Design review of a minibinder against a fungal restriction enzyme R domain protein

The target was a protein from Fungi incertae sedis annotated as containing a type I restriction enzyme R protein N-terminal domain; the sequence used may be only one domain of it.

Target sequence: MELTEAQTRKIVRTINIAANASWEGDVSGLAFALLRYTGLDIDNGYLITSENRFKEESRKKGDILVEILISRQKVLIIECKYDTSHPTRDKQQLKGYMQEGFPNGILMYPRKSTFYSLNLEQDDAEVLEGNTYNNVTDYEEIMNGMFNMRVRELEEGN

The starting binder had 92 residues: HRPFRMSERSRRKLNLLIYAIRVLAGLEAALAGESGSSDDPASQAFALYLGARGGPMSREEMRRLADRLRRRIPRLRRKLREDVREDRREQQ

This is the structural model for those sequences.
Amino acid sequence: MELTEAQTRKIVRTINIAANASWEGDVSGLAFALLRYTGLDIDNGYLITSENRFKEESRKKGDILVEILISRQKVLIIECKYDTSHPTRDKQQLKGYMQEGFPNGILMYPRKSTFYSLNLEQDDAEVLEGNTYNNVTDYEEIMNGMFNMRVRELEEGN
Amino acid sequence: HRPFRMSERSRRKLNLLIYAIRVLAGLEAALAGESGSSDDPASQAFALYLGARGGPMSREEMRRLADRLRRRIPRLRRKLREDVREDRREQQ
């Protein structure tokens, strides 16, 4: 996918803000910018929400959910964390969320993002760990990965 | 006294069941040579599954997945019913 020079400057600035995150909001700011520029947004028929199922544990909020607006078909969950010191716990939380039928997941830290996919080929649903990207150097790969989560190619694909 | 509410565990299983059913329906339509629609949840779920796995499936792969899902969906439905029964017992 192609960005304008202005969009590139904005995403690069946002990447640098997240890389130096002082709180989780700086990381979720990157996630929202990536959703906007990869077309996983309302203009392209996607609904972005926060998941409310963790009200009792509101301190765990940071999850961003993407669904197809009309059908509410789950597409992606992004878990944003600024604290990198508990990677096993953070992975297990995301995997639990994805077992609710999210085909795609991203665990997003200030400087690294890991992609996950929900696999149904085993007897039990299994969340598979995919690539880990450096947010600063690999942002184009992250954006391509997110752009490819869109369904529009099914109807147009040939 | 509060109205019955599904636990997180039960909601999680329900949502997974819905996704699995949709993927199977989209997969079966593809095996039958039907074109998908971006408005149809089954077609959307199958397209999302293909994207998440990293690309297209051969017909043999599709048949194997369909057979697996046909076996798995009844098991998941049974586990969901058991979880919902446990939720009711906990909320008596």

The site included the target's helical Gln99 and Glu100, a patch around Ile68, Gln73, Val75 and Pro103, and a loop in which Leu120 led into the acidic Glu121, Asp123 and Asp124. The binder's first helix ran past Glu100, its second covered the patch, and its third followed the loop.

All structures and effects on binding reported here came from computation, not experiment. Each trial was compared with the best design up to that point, called the reference.

Trial 1. Judged against the starting reference, the p.Leu16Phe, p.Arg22Ala, p.Arg53Gln variant had a looser predicted hold. Binder Leu16 had rested against target Gln99 and Ala125, whereas phenylalanine met Leu120 and Ala125. Binder Ala22 could not keep the hydrogen bond to target Gln73, and Gln53 traded a salt bridge with target Glu121 for hydrogen bonds to Asn119 and the Leu118 backbone. Removing positive charge beside an acidic loop was one plausible cost.

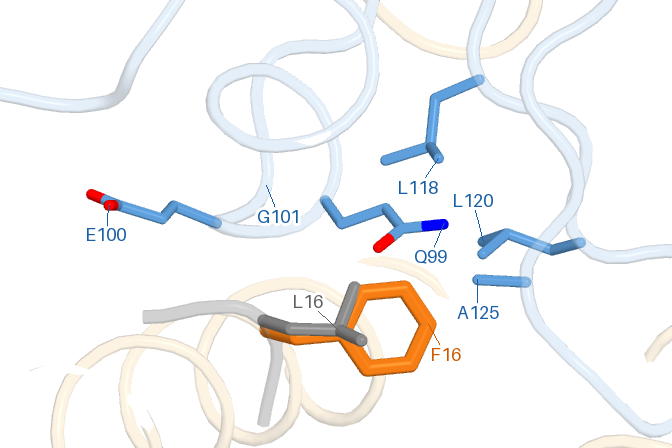
The p.Leu16Phe site near target Gln99, Leu120 and Ala125, with the old side chain gray, the new one orange and target residues blue. The close-ups each come from a single predicted structure, whose polar contacts are dashed; some don't hold up in repeat predictions, and the text doesn't count them.

Trial 2. The p.Arg53Ala, p.Arg72Glu variant, set against the reference, was predicted to be a far weaker binder. It could not be placed reliably on the target. Binder Arg53 had paired with target Glu121, while Arg72 had lain along Asp123, Asp124 and Ala125, hydrogen bonding to the Asp123 backbone. Removing both arginines and adding a carboxylate probably set the binder against the loop's charge.

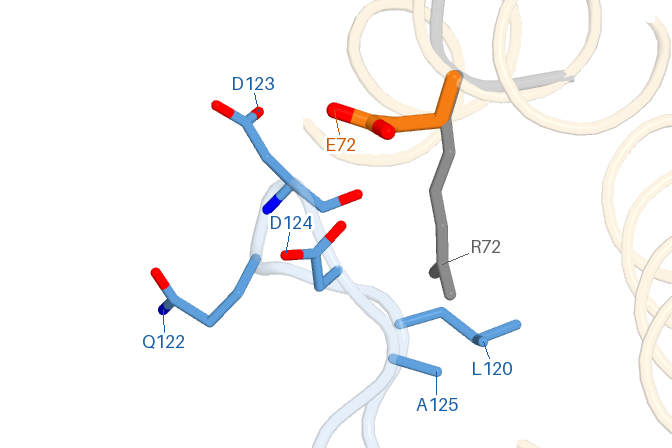
The p.Arg72Glu site, laid onto the reference pose, beside target Asp123, Asp124 and Ala125.

Trial 3. When introduced together, p.Leu16His, p.Arg22Val and p.Ala52Asn severely impaired predicted binding. No dependable model of the complex emerged. Valine could not reproduce binder Arg22's hydrogen bond to target Gln73, and histidine replaced the leucine beside target Gln99 and Ala125. Asparagine may have been too large where Ala52, in the second helix, had touched target Pro103.

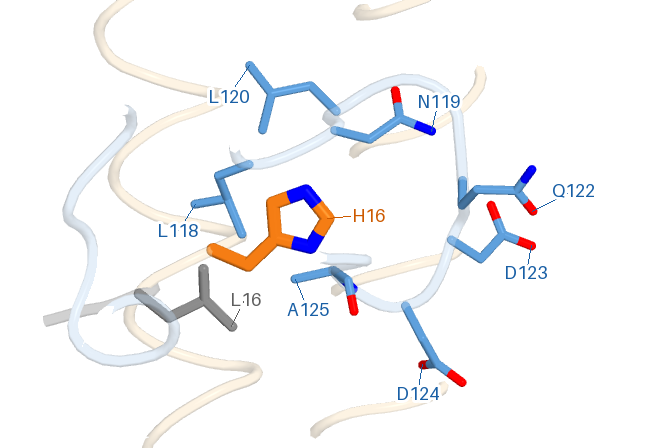
The p.Leu16His site with target Leu118, Leu120 and Ala125.

Trial 4. The computed outcome of p.Glu8Arg, p.Gln44Glu and p.Ala52Ser was a large loss of binding. Binder position 8 exchanged one like-charged neighbor, target Glu100, for another, target Arg53. Binder Glu44 kept glutamine's contact with target Ile68 and hydrogen bond to Ser71, and Ser52 still touched target Pro103, although binder Leu48 no longer did. These modest shifts did not explain so large a loss.

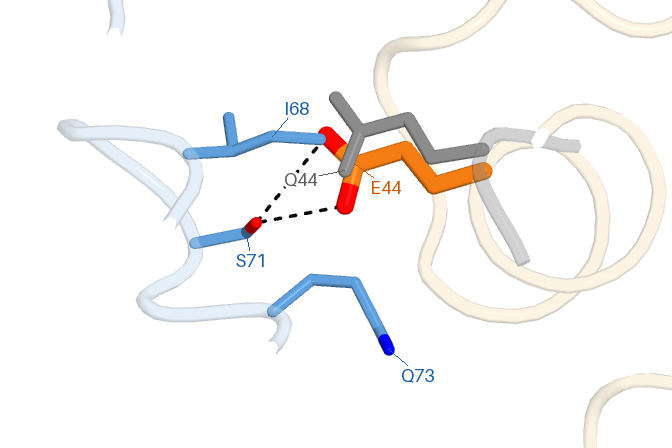
The p.Gln44Glu site with target Ile68, Ser71 and Gln73.

Trial 5. For p.Pro41Thr, p.Tyr49Asn and p.Arg72Tyr versus the reference, the predicted advantage went heavily to the reference. The variant's position on the target was uncertain. Binder Pro41 had only grazed the target, but Tyr49 had covered target Asn119 and Leu120 and hydrogen bonded to the latter's backbone. Asparagine lacked that reach and tyrosine lacked Arg72's charge, so the loop probably lost support from both the second and third helices.

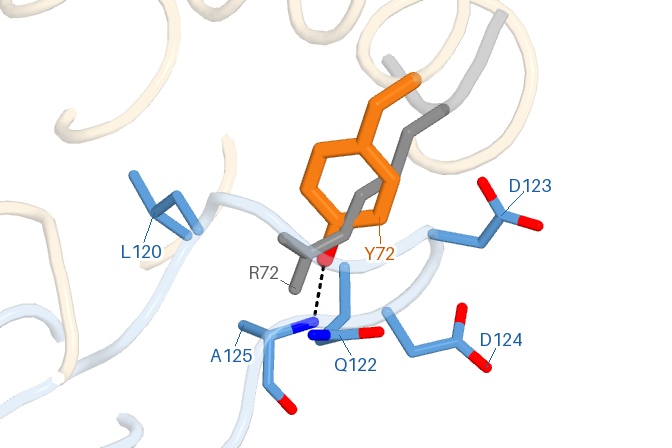
The p.Arg72Tyr site with target Leu120, Asp123 and Asp124.

Trial 6. Judged against the reference, the p.Gly36Pro, p.Gly51Asn variant had a firmer predicted hold. Neither glycine had engaged the target consistently. Pro36, in a binder loop, now leaned on target Leu154, and Asn51, in the second helix, hydrogen bonded to the backbone of target Arg150. Binder Ser38 and Ala47 also reached target Leu154 and Val151, respectively. The wider footprint, and perhaps a stiffer backbone, may have helped. Both mutations entered the new reference.

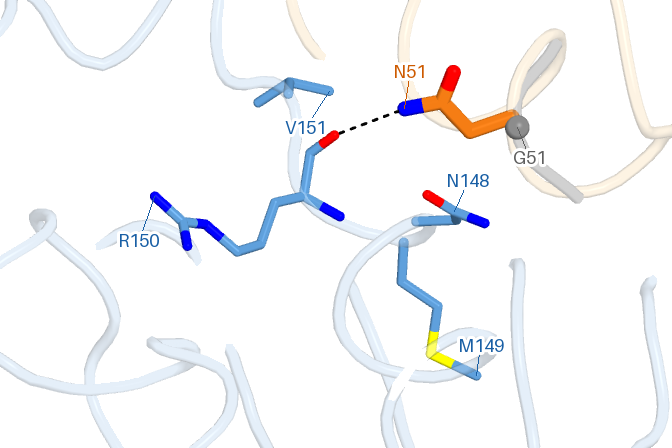
The p.Gly51Asn site with target Met149, Arg150 and Val151.

Trial 7. The p.Glu8Arg, p.Pro36Val variant, set against this new reference, was a weaker binder in the model. Binder Arg8 removed a like-charge pairing with target Glu100 but only brushed that residue, forming no salt bridge. Binder Val36 and Ser38 both left target Leu154 for Glu153, the valine making only faint contact. Uncovering the leucine may have cost useful nonpolar burial.

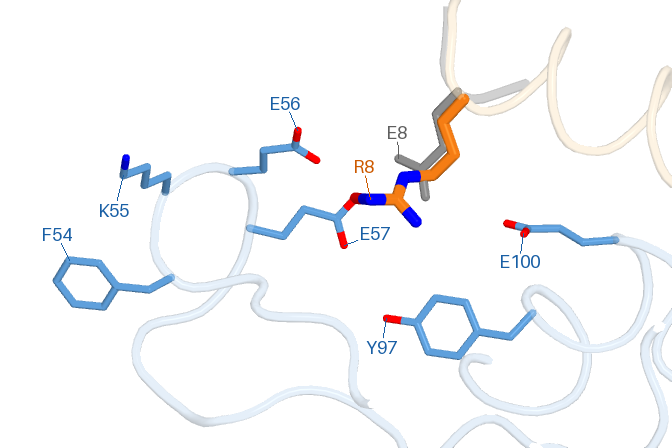
The p.Glu8Arg site with target Tyr97 and Glu100.

Trial 8. When introduced into the binder, p.Gln44Ser and p.Leu48Ala greatly impaired predicted binding. Binder Ser44 preserved the hydrogen bond to target Ser71 and touched Gln73, but no longer reached Ile68. Binder Leu48 had nestled among target Gln73, Val75, Pro103 and Val151, a surface alanine only skimmed. Binder Arg22 also lost its hydrogen bond to Gln73. Shortening both side chains probably left this largely nonpolar patch underfilled.

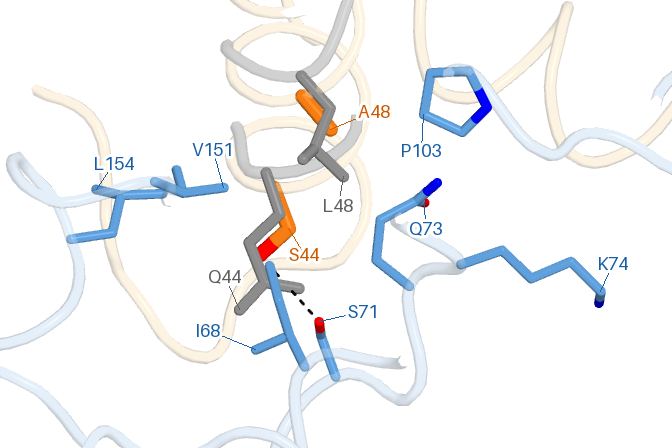
The p.Leu48Ala and p.Gln44Ser sites with target Ile68, Ser71, Gln73, Pro103 and Val151.

Trial 9. The modeled outcome of p.Pro41Asn, p.Met57Leu and p.Arg72Lys was a loss of binding. Binder Pro41 had come to rest against target Ser71, which asparagine scarcely met, and Leu57 gave up methionine's faint contact with target Glu121. Binder Lys72 touched target Leu120 and hydrogen bonded to the Gln122 and Asp123 backbones, but left Asp124 and Ala125. Charge was conserved, so arginine's broad guanidinium group may have mattered, as may the proline.

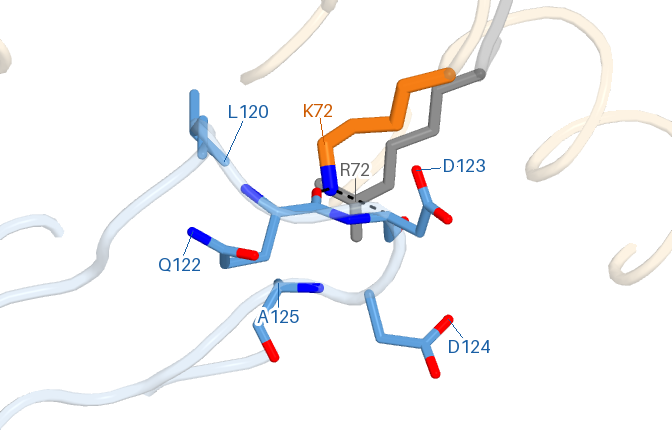
The p.Arg72Lys site with target Leu120, Gln122, Asp123 and Asp124.

Trial 10. For p.Glu8Pro and p.Ala52Phe versus the reference, the prediction strongly favored the reference. Binder Pro8 had no lasting target contact and may have disturbed the first helix. Binder Phe52 left alanine's place against target Pro103 for Ser117, Asn119 and Leu128. Meanwhile, binder Tyr49 lost its contact with Asn119 and its hydrogen bond to the Leu120 backbone, suggesting that the new ring crowded it aside.

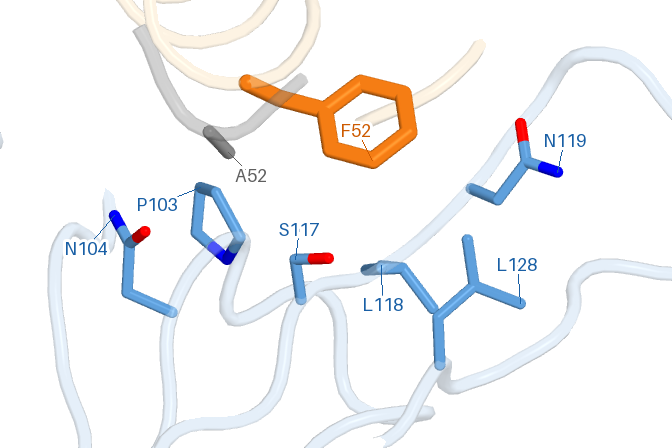
The p.Ala52Phe site with target Pro103, Ser117, Asn119 and Leu128.

Trial 11. Judged against the reference, the p.Arg12Leu, p.Ala52Gln variant had a much looser predicted hold. Binder Leu12 touched target Gln99 and Glu100 but could not keep arginine's salt bridge to the latter. Binder Gln52 moved from target Pro103 to Ser117 and hydrogen bonded to the Leu118 backbone. Binder Tyr49 lost the same interactions as in trial 10, again suggesting crowding, and a new salt bridge from binder Arg68 to target Glu121 did not compensate.

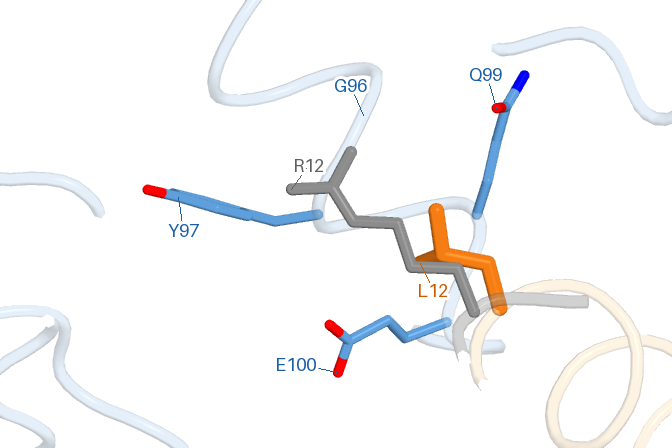
The p.Arg12Leu site with target Gly96, Gln99 and Glu100.

Trial 12. The p.Glu8Gln, p.Arg12Ala variant, set against the reference, was predicted to bind about equally well. Binder Gln8 replaced a like-charge pairing with a hydrogen bond to target Glu100, while Ala12 still touched Glu100 without the salt bridge. The effects may have canceled, or both may have been small. The salt bridge thus looked dispensable here, casting more suspicion on Gln52 in trial 11. The reference was retained.

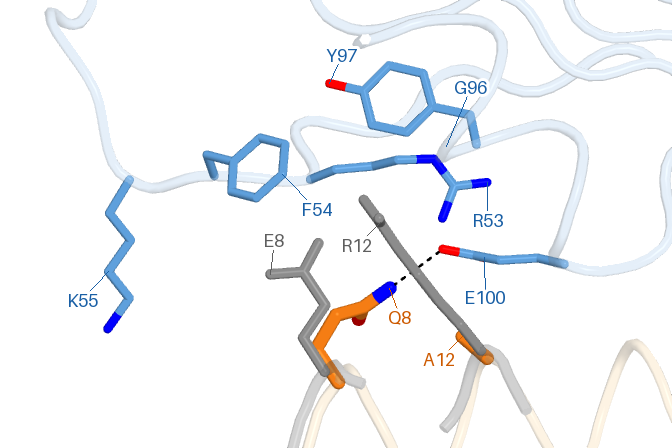
The p.Arg12Ala and p.Glu8Gln sites with target Gly96, Tyr97 and Glu100.

Trial 13. When introduced together, p.Leu16Gln, p.Ala20Gln and p.Arg75Lys improved predicted binding. In the first helix, binder position 16 shifted from target Ala125 to Gln99, and Gln20 lay against target Leu120, which alanine had hardly reached. Binder Lys75 dropped a marginal contact with target Asp123. Binder Asn15 gained a hydrogen bond to target Glu100, and Tyr49 and Met57 closed on target Glu121. Glutamine's length and polar tip may have suited this mixed surface. All three mutations entered the new reference.

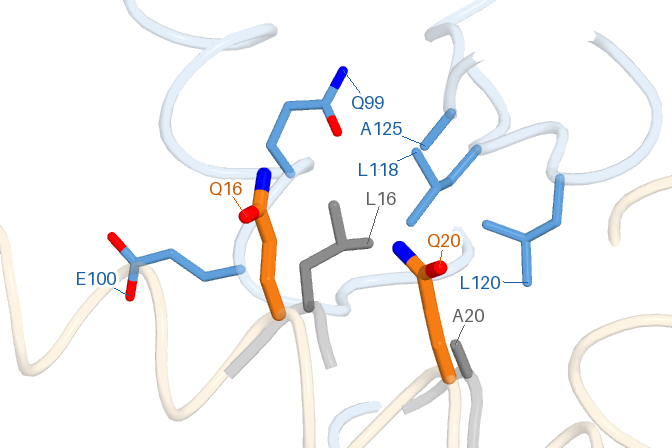
The p.Leu16Gln and p.Ala20Gln sites with target Gln99, Glu100, Leu120 and Ala125.

Trial 14. The computed outcome of p.Gln16Leu, p.Pro36Lys and p.Pro41Asp was a loss of binding. The restored binder Leu16 met target Glu100 instead of Gln99, while binder Asn15 lost its hydrogen bond to Glu100. Binder Lys36 abandoned target Leu154, and Asp41 was only just in touch with target Ser71. This fitted a preference for glutamine and the prolines without isolating any of them.

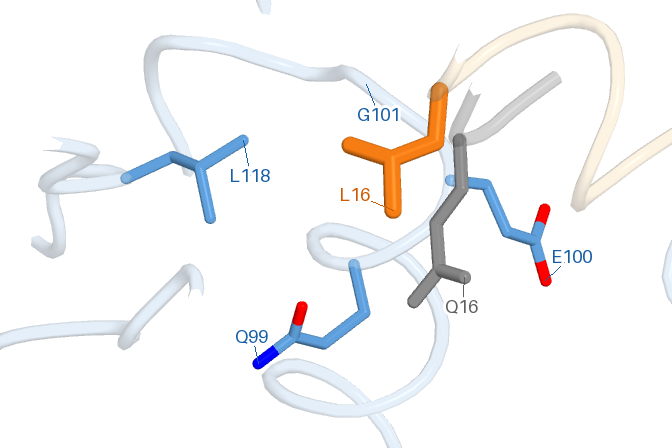
The p.Gln16Leu site with target Gln99, Glu100 and Gly101.

Trial 15. For p.Asn51Gln and p.Ala52Lys versus the reference, the predicted advantage lay with the reference by a wide margin. The variant yielded no trustworthy bound arrangement. Lengthening binder Asn51 may have spoiled its hydrogen bond to the target's Arg150 backbone, while lysine probably required more room than Ala52 had occupied beside target Pro103.

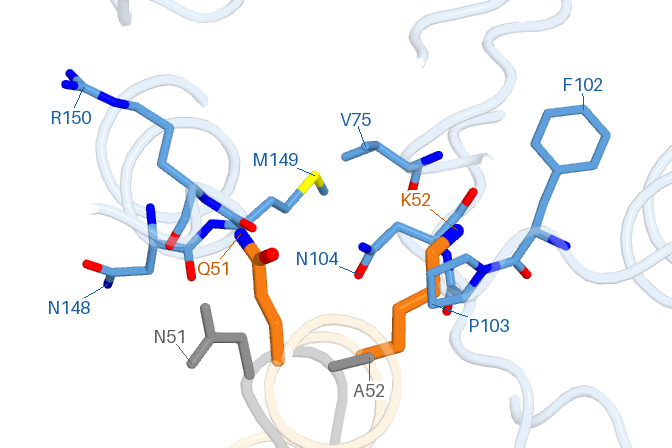
The p.Asn51Gln and p.Ala52Lys sites, laid onto the reference pose, with target Pro103, Met149 and Arg150.

The best design came from trial 13 and carried p.Leu16Gln, p.Ala20Gln, p.Gly36Pro, p.Gly51Asn and p.Arg75Lys. Its interface was modeled with confidence, and it was predicted to bind far better than the start.

Final sequence: HRPFRMSERSRRKLNQLIYQIRVLAGLEAALAGESPSSDDPASQAFALYLNARGGPMSREEMRRLADRLRRRIPKLRRKLREDVREDRREQQ

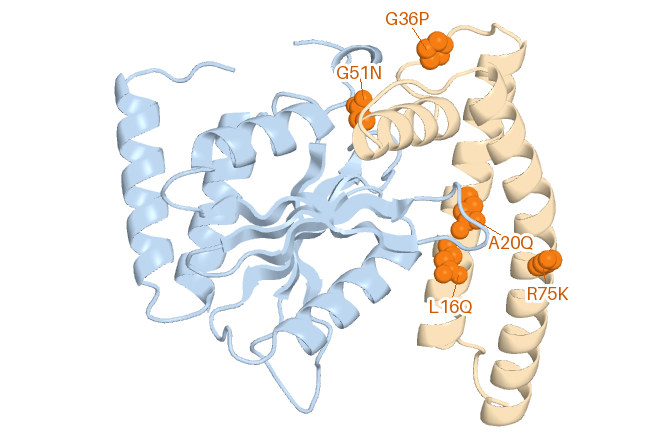
The whole final complex, with the target pale blue, the binder pale orange and side chains differing from the start as orange spheres.

Since mutations always came in groups, individual preferences remained inferences. At the center, the predictions favored a substantial nonpolar side chain at binder 48, glutamine at 44 spanning target Ile68 and Ser71, and alanine at 52 against target Pro103. They favored keeping target Leu120 enclosed by binder Tyr49 and Gln20, alongside the untested Tyr19, Val23, Leu65 and Leu69. Binder Arg53 and Arg72, with the untested Arg68, suited the acidic loop, and Arg22 suited target Gln73. At the edges, the preferred designs had binder Gln16 by target Gln99, Pro36 by Leu154, Pro41 by Ser71 and Asn51 by the Arg150 backbone.

The predictions argued against shortening binder 44 and 48 together, replacing Tyr49, or stripping positive charge from the face that met the acidic loop. Their most consistent warning concerned binder 52, where every variant with a residue larger than alanine, even serine, fared far worse.